The starting design is a 63-residue minibinder modelled against a PsbP C-terminal domain-containing protein from Desulfovibrio. Its third helix lies across the target's strands and a neighbouring helix, with its second helix and N-terminal loop adding contacts alongside. All structures and binding effects here are model predictions, so experiments might show something different.

Target sequence: MIPLFREIRPVFRLLGMLLLLSAAGPASAQDFGWFELDIPPDWQAEEPRRLGGTWVLSLRNAEAGSQVSILVGKTAGPPDAADVAGLLRAATGVPEPARRLKGRWLFAGKDAQGVDTACVVSADRKAGLYLAVLRSGGAAPAEALLAGLRSKKYPALLPR

Starting binder: MNYTFSPEEMARLSLRKQRVVLRFREARARFKATRASEGSPEAEEERILIFAEYLQLVFERAA

The binder's Tyr3, Phe24, Phe51, Leu55 and Phe59 cover a nonpolar stretch of the target helix, around Val84, Leu87 and Ala91. Its Ile48, Leu49 and Ala52 rest on the strands, while its Phe31 reaches toward target Asp111, Ala112 and Gln113. Each mutant is built on and compared with the reference, the best design so far, which at first is the starting design.

## Mutant 1: R47F

Binder Arg47, in the third helix, has no steady contact with the target. Is predicted binding weaker or stronger with R47F?

Result: Stronger, and this mutant becomes the reference. Phe47 lies against target Ala91 and Thr92, and binder Arg35 gains a salt bridge to target Asp111. The ring probably helps by extending the nonpolar cover over the target helix.

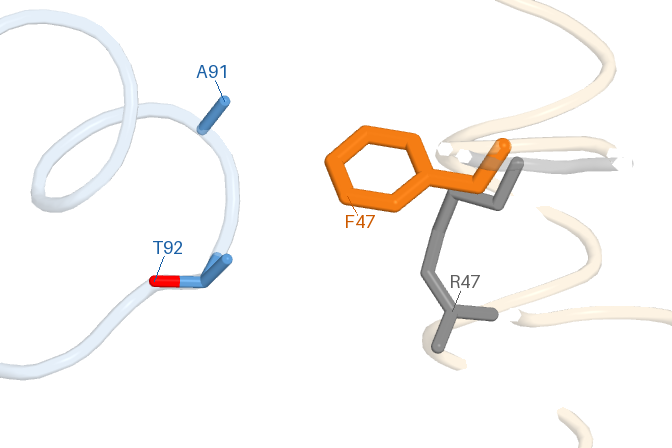
R47F beside target Ala91 and Thr92, with the old side chain gray, the new one orange and target residues blue. Each close-up shows one of several predicted models, with close polar atoms joined by dashes; the description keeps to bonds found in a majority of the models.

## Mutant 2: L49E

Binder Leu49 rests on the target's strands at Arg49, Leu51 and Val56. Might the L49E mutant be expected to bind more poorly?

Result: Yes, poorer binding is expected, so the reference stands. Glu49 keeps only the contact with target Leu51, and the binder shifts position. A charge beside this partly nonpolar patch may unsettle the way this particular design sits.

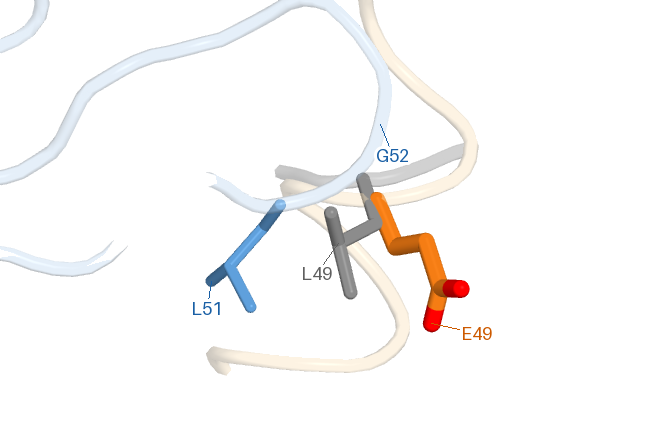
L49E near target Leu51 and Gly52, with the old binder overlaid on the new pose.

## Mutant 3: A36L

Binder Ala36, in the loop between the second and third helices, only grazes target Gln113. Does A36L sacrifice predicted binding strength?

Result: Yes, a great deal, and the edit is dropped. Leu36 finds no steady partner, and binder Arg35 loses a hydrogen bond to target Ser136. These small changes do not explain so large a loss.

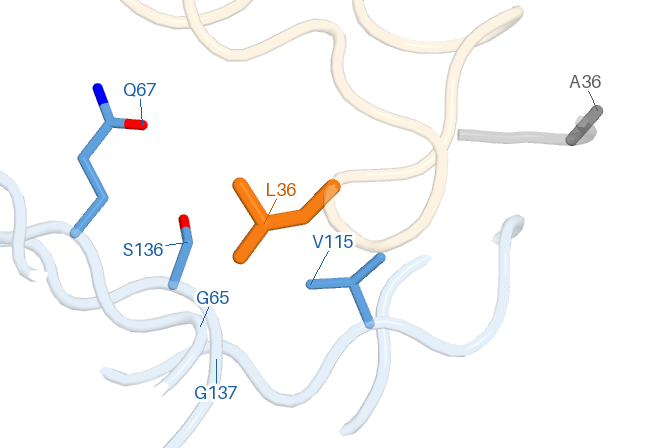
A36L with target Gln67, Val115 and Ser136, the old binder overlaid on the new pose.

## Mutant 4: M1K

Binder Met1 touches Asp83 and Leu87 on the target helix. Would you keep the M1K mutant or drop it?

Result: Drop it; predicted binding suffers. Lys1 makes no lasting contact, even with the acidic target Asp83, and the binder shifts. Methionine's nonpolar chain probably helps hold the N-terminus against the helix.

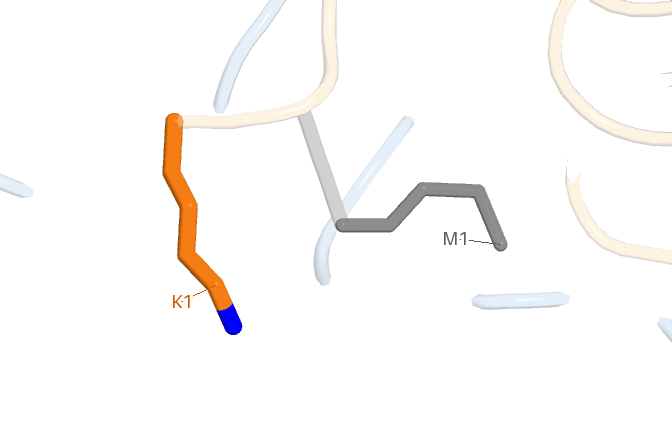
M1K with the old binder overlaid on the new pose and no target residue near enough to draw.

## Mutant 5: A52V

Binder Ala52 sits against target Thr54 and makes a backbone hydrogen bond to it. Does A52V undermine what the reference already does well?

Result: Yes, predicted binding is severely undermined, and alanine stays. The mutant cannot be placed on the target with confidence, so its contacts are unknown. A branched side chain may not fit where the binder's helix runs so close to the strands.

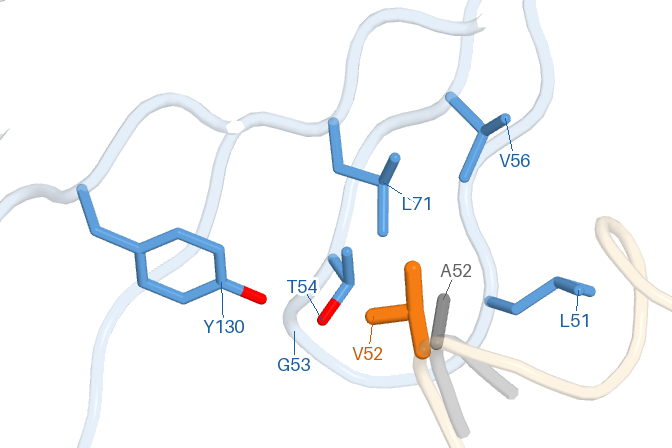
A52V overlaid on the earlier design's pose, among target Thr54, Val56, Leu71 and Tyr130.

## Mutant 6: F51V

Binder Phe51 reaches a nonpolar cluster of target Leu71, Leu87, Leu88 and Ala91. If the binder carried F51V, would its binding get stronger?

Result: Yes, it is predicted to strengthen, and F51V joins R47F in the reference. Val51 touches only target Ala91, but binder Phe24 and Phe31 regain contacts with target Ala91 and Thr92, respectively. Removing bulk may let the second helix settle more comfortably.

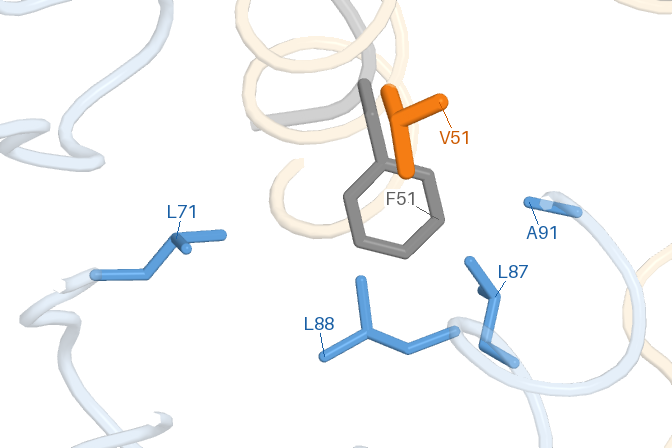
F51V with target Leu71, Leu87, Leu88 and Ala91.

## Mutant 7: F31L

Binder Phe31, in the second helix, contacts target Thr92, Asp111, Ala112 and Gln113, with a backbone hydrogen bond to the last. Is the binder with F31L weaker or stronger?

Result: Neither, in the prediction, so the reference keeps Phe31. Leu31 still meets target Thr92, Ala112 and Gln113, though the hydrogen bond is gone. A sizeable nonpolar side chain seems sufficient here, even without a ring.

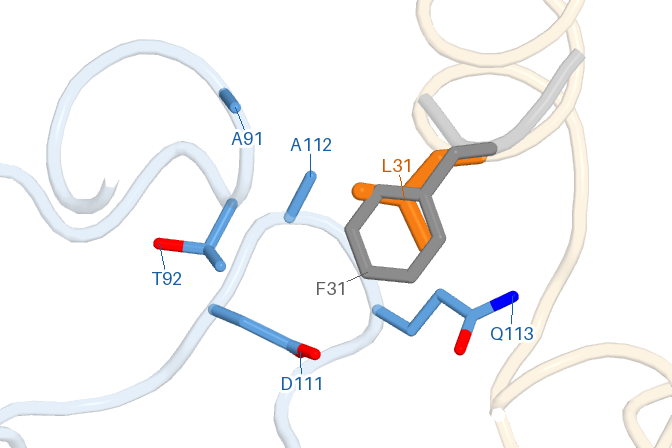
F31L with target Thr92, Asp111, Ala112 and Gln113.

## Mutant 8: F31Q

The same binder Phe31 spans the gap from target Thr92 to the loop holding Ala112 and Gln113. Might F31Q be expected to make binding poorer?

Result: Yes, poorer binding is expected, and Phe31 stays. Gln31 touches the loop but loses target Thr92 and Asp111. Since leucine retains the Thr92 contact and is tolerated, a nonpolar bridge to the target helix is plausibly what matters.

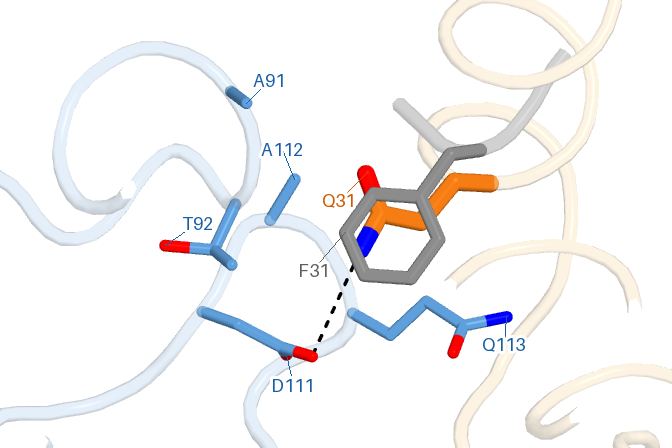
F31Q with target Thr92, Asp111, Ala112 and Gln113.

## Mutant 9: L49A

Binder Leu49 still lies on target Arg49, Leu51 and Val56. Does trimming it with L49A sacrifice binding strength?

Result: No, predicted strength is preserved, and the reference is unchanged. Ala49 merely brushes target Arg49 and Leu51, while binder Glu46 gains a salt bridge to target Arg49. Either leucine contributes little, or new contacts elsewhere make up for it.

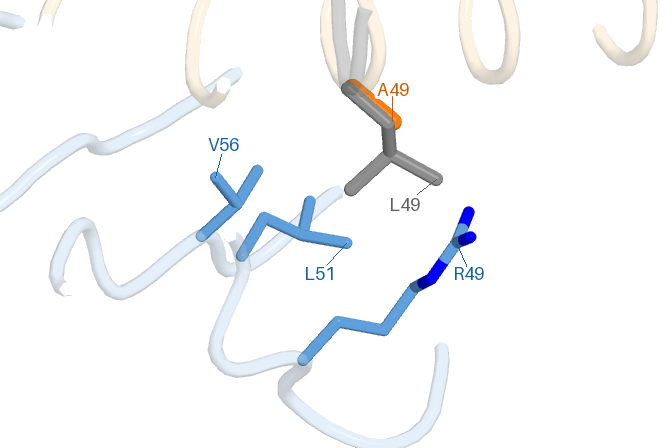
L49A with target Arg49, Leu51 and Val56.

## Mutant 10: Y3K

Binder Tyr3, in the N-terminal loop, leans on target Gly86 and Leu87. Would you keep Y3K or drop it?

Result: Drop it; modelled binding suffers. Lys3 has no stable contact with the target. A broad ring probably covers the flat surface at a helical glycine better than a flexible, charged chain can.

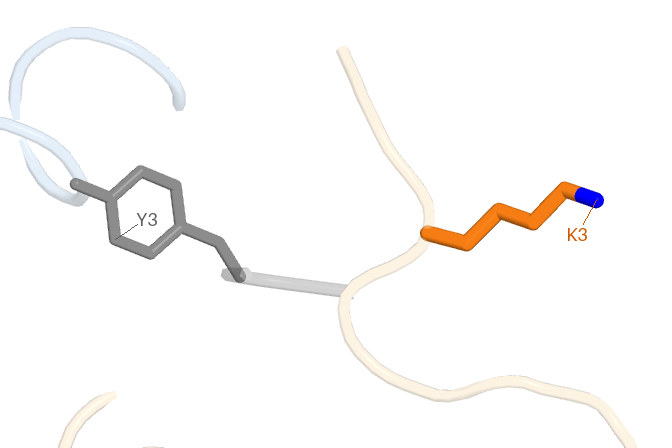
Y3K with the old binder overlaid on the new pose and no target residue close enough to show.

## Mutant 11: F31H+A52H

Binder Phe31 links target Thr92 with Asp111 through Gln113, and binder Ala52 sits on target Thr54. Does F31H+A52H undermine the reference's hold?

Result: Yes, the predicted loss is large, and neither edit is kept. His31 hydrogen-bonds to target Asp111 and Gln113 but leaves Thr92, while His52 trades target Thr54 for Val56 and Leu71. Crowding at position 52 would fit A52V, and unwelcome polarity at 31 would fit F31Q, but their shares cannot be separated.

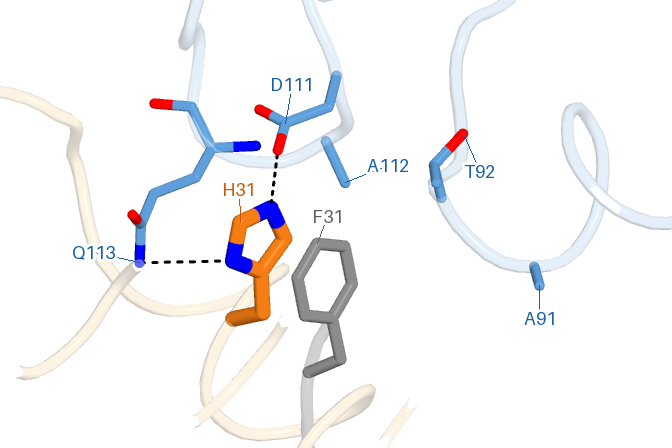
The F31H edit with target Thr92, Asp111, Ala112 and Gln113.

## Mutant 12: E44R

Binder Glu44, early in the third helix, touches target Gln67 and hydrogen-bonds to target Ser136. Would reversing its charge with E44R make binding stronger?

Result: Yes, stronger binding is predicted, and E44R enters the reference. Arg44 forms a salt bridge with target Asp111, hydrogen-bonds to target Gln113 and lies along target Val115 and Ser136. Its length and positive charge likely suit this acidic spot better than glutamate does.

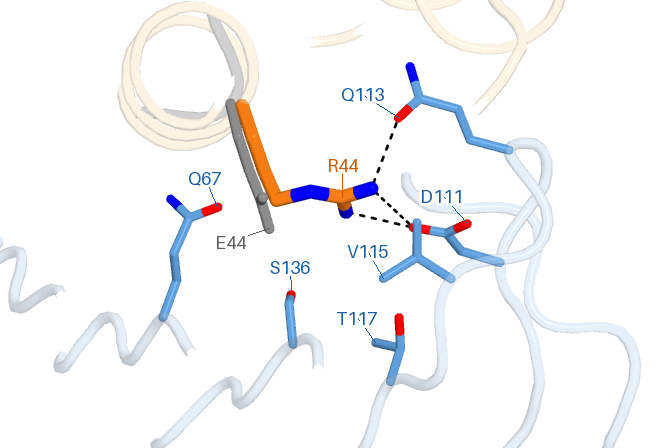
E44R with target Gln67, Asp111, Gln113, Val115 and Ser136.

## Mutant 13: E45W+A52K

Binder Glu45 touches target Ser58 and pairs with target Arg60, close to the like charge of target Glu46. Binder Ala52 rests on target Thr54. Is binding weaker or stronger with E45W+A52K?

Result: Far weaker, as computed, so both edits are dropped. Trp45 meets target Ser58 and Gln67 but gives up the salt bridge, and Lys52 stretches over target Thr54, Val56 and Leu71. A larger residue at 52 is again suspect, although the tryptophan may share the blame.

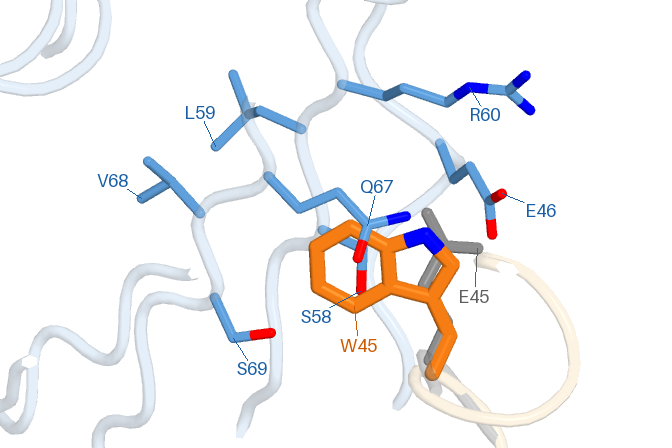
The E45W edit with target Glu46, Ser58, Arg60 and Gln67.

## Mutant 14: L49E

Binder Leu49 contacts target Arg49, Leu51 and Val56 as before, but since mutant 2 the reference has acquired F51V+E44R. Might L49E be expected to give poorer binding in this setting?

Result: No; predicted binding is similar, and Leu49 stays. This time Glu49 touches target Leu51 and forms a salt bridge with target Arg49, which may offset the lost nonpolar contact. The effect of an edit can depend on the design that carries it.

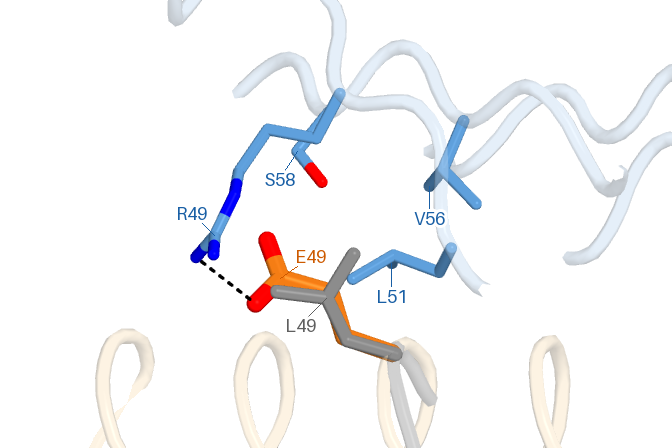
L49E with target Arg49, Leu51, Val56 and Ser58.

## Mutant 15: E42R

Binder Glu42, near the start of the third helix, makes a salt bridge with target Arg60. Does E42R sacrifice binding strength?

Result: No, computed strength holds, and the reference stays as it is. Arg42 pairs with target Glu46 instead, while sitting near the like charge of target Arg60. With both signs on offer, one salt bridge apparently substitutes for the other.

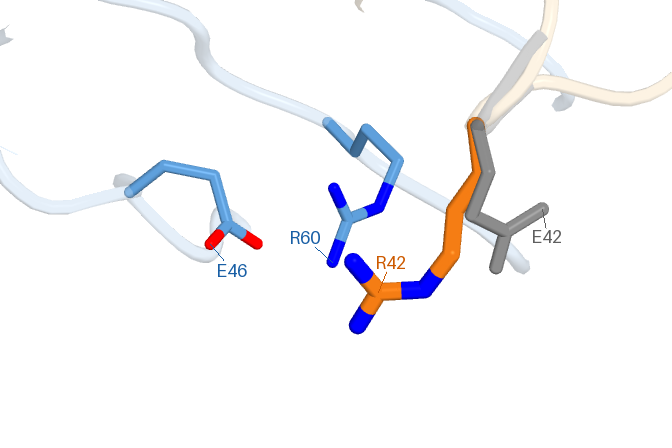
E42R with target Glu46 and Arg60.

## Mutant 16: Q56G+F59L

Late in the third helix, binder Gln56 skims target Gly53, Thr54 and Lys74, while binder Phe59 contacts target Thr75, Asp83, Val84 and Tyr130. Would you keep Q56G+F59L or drop it?

Result: Keep it; predicted binding improves, and both edits join the reference. Gly56 only grazes target Thr54, and Leu59 retains target Val84 and Tyr130. Smaller side chains may ease the fit, but the contacts offer no clear explanation, and neither edit can be credited alone.

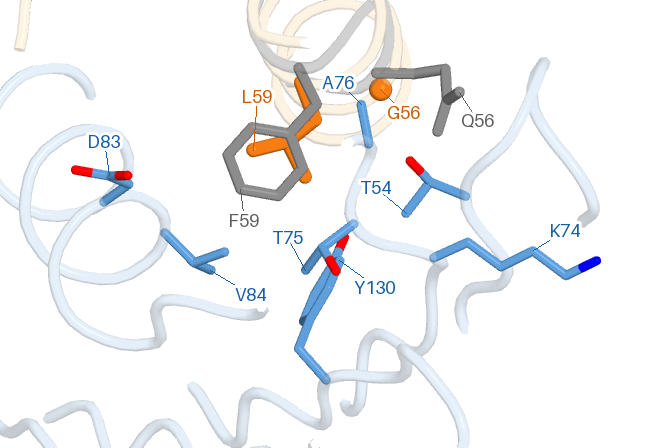
Q56G+F59L with target Thr54, Lys74, Thr75, Asp83, Val84 and Tyr130.

## What the predictions favor

The best design overall carries E44R+R47F+F51V+Q56G+F59L. It is predicted to bind far better than the starting design, with a confidently modelled interface.

Final binder: MNYTFSPEEMARLSLRKQRVVLRFREARARFKATRASEGSPEAREEFILIVAEYLGLVLERAA

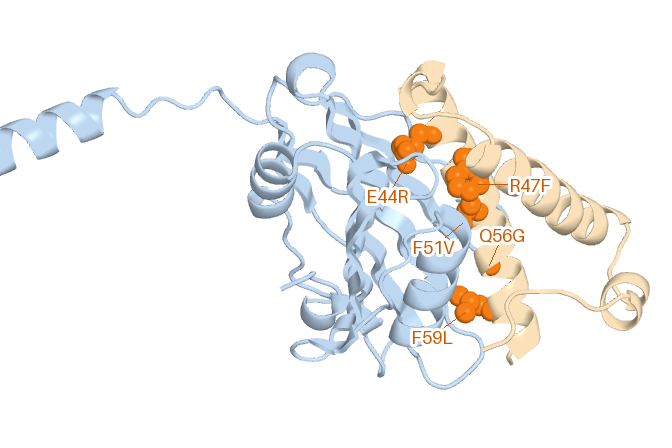
The whole final complex, with the target pale blue, the binder pale orange and side chains that differ from the start as orange spheres.

Along the target helix, from Asp83 to Thr92, the predictions favor nonpolar cover. On the binder, that means Met1 and Tyr3, phenylalanine or leucine at 31, and phenylalanine at 47, alongside the unvaried Tyr54, Leu55 and Val58. Bigger is not always better: valine outranks phenylalanine at 51, and Gly56 with Leu59 is favored as a pair.

Over the strands, the predictions favor arginine at binder position 44, within reach of target Asp111, and a small alanine at 52, against target Thr54. Binder position 42 accepts either charge, and 49 accepts alanine, though glutamate there is tolerated only in the design where it pairs with target Arg49.

The binder edits to avoid are lysine at 1 or 3, glutamine at 31 and leucine at loop position 36. Above all, keep position 52 small, since every mutant that enlarges it, alone or with another edit, is predicted to bind far worse.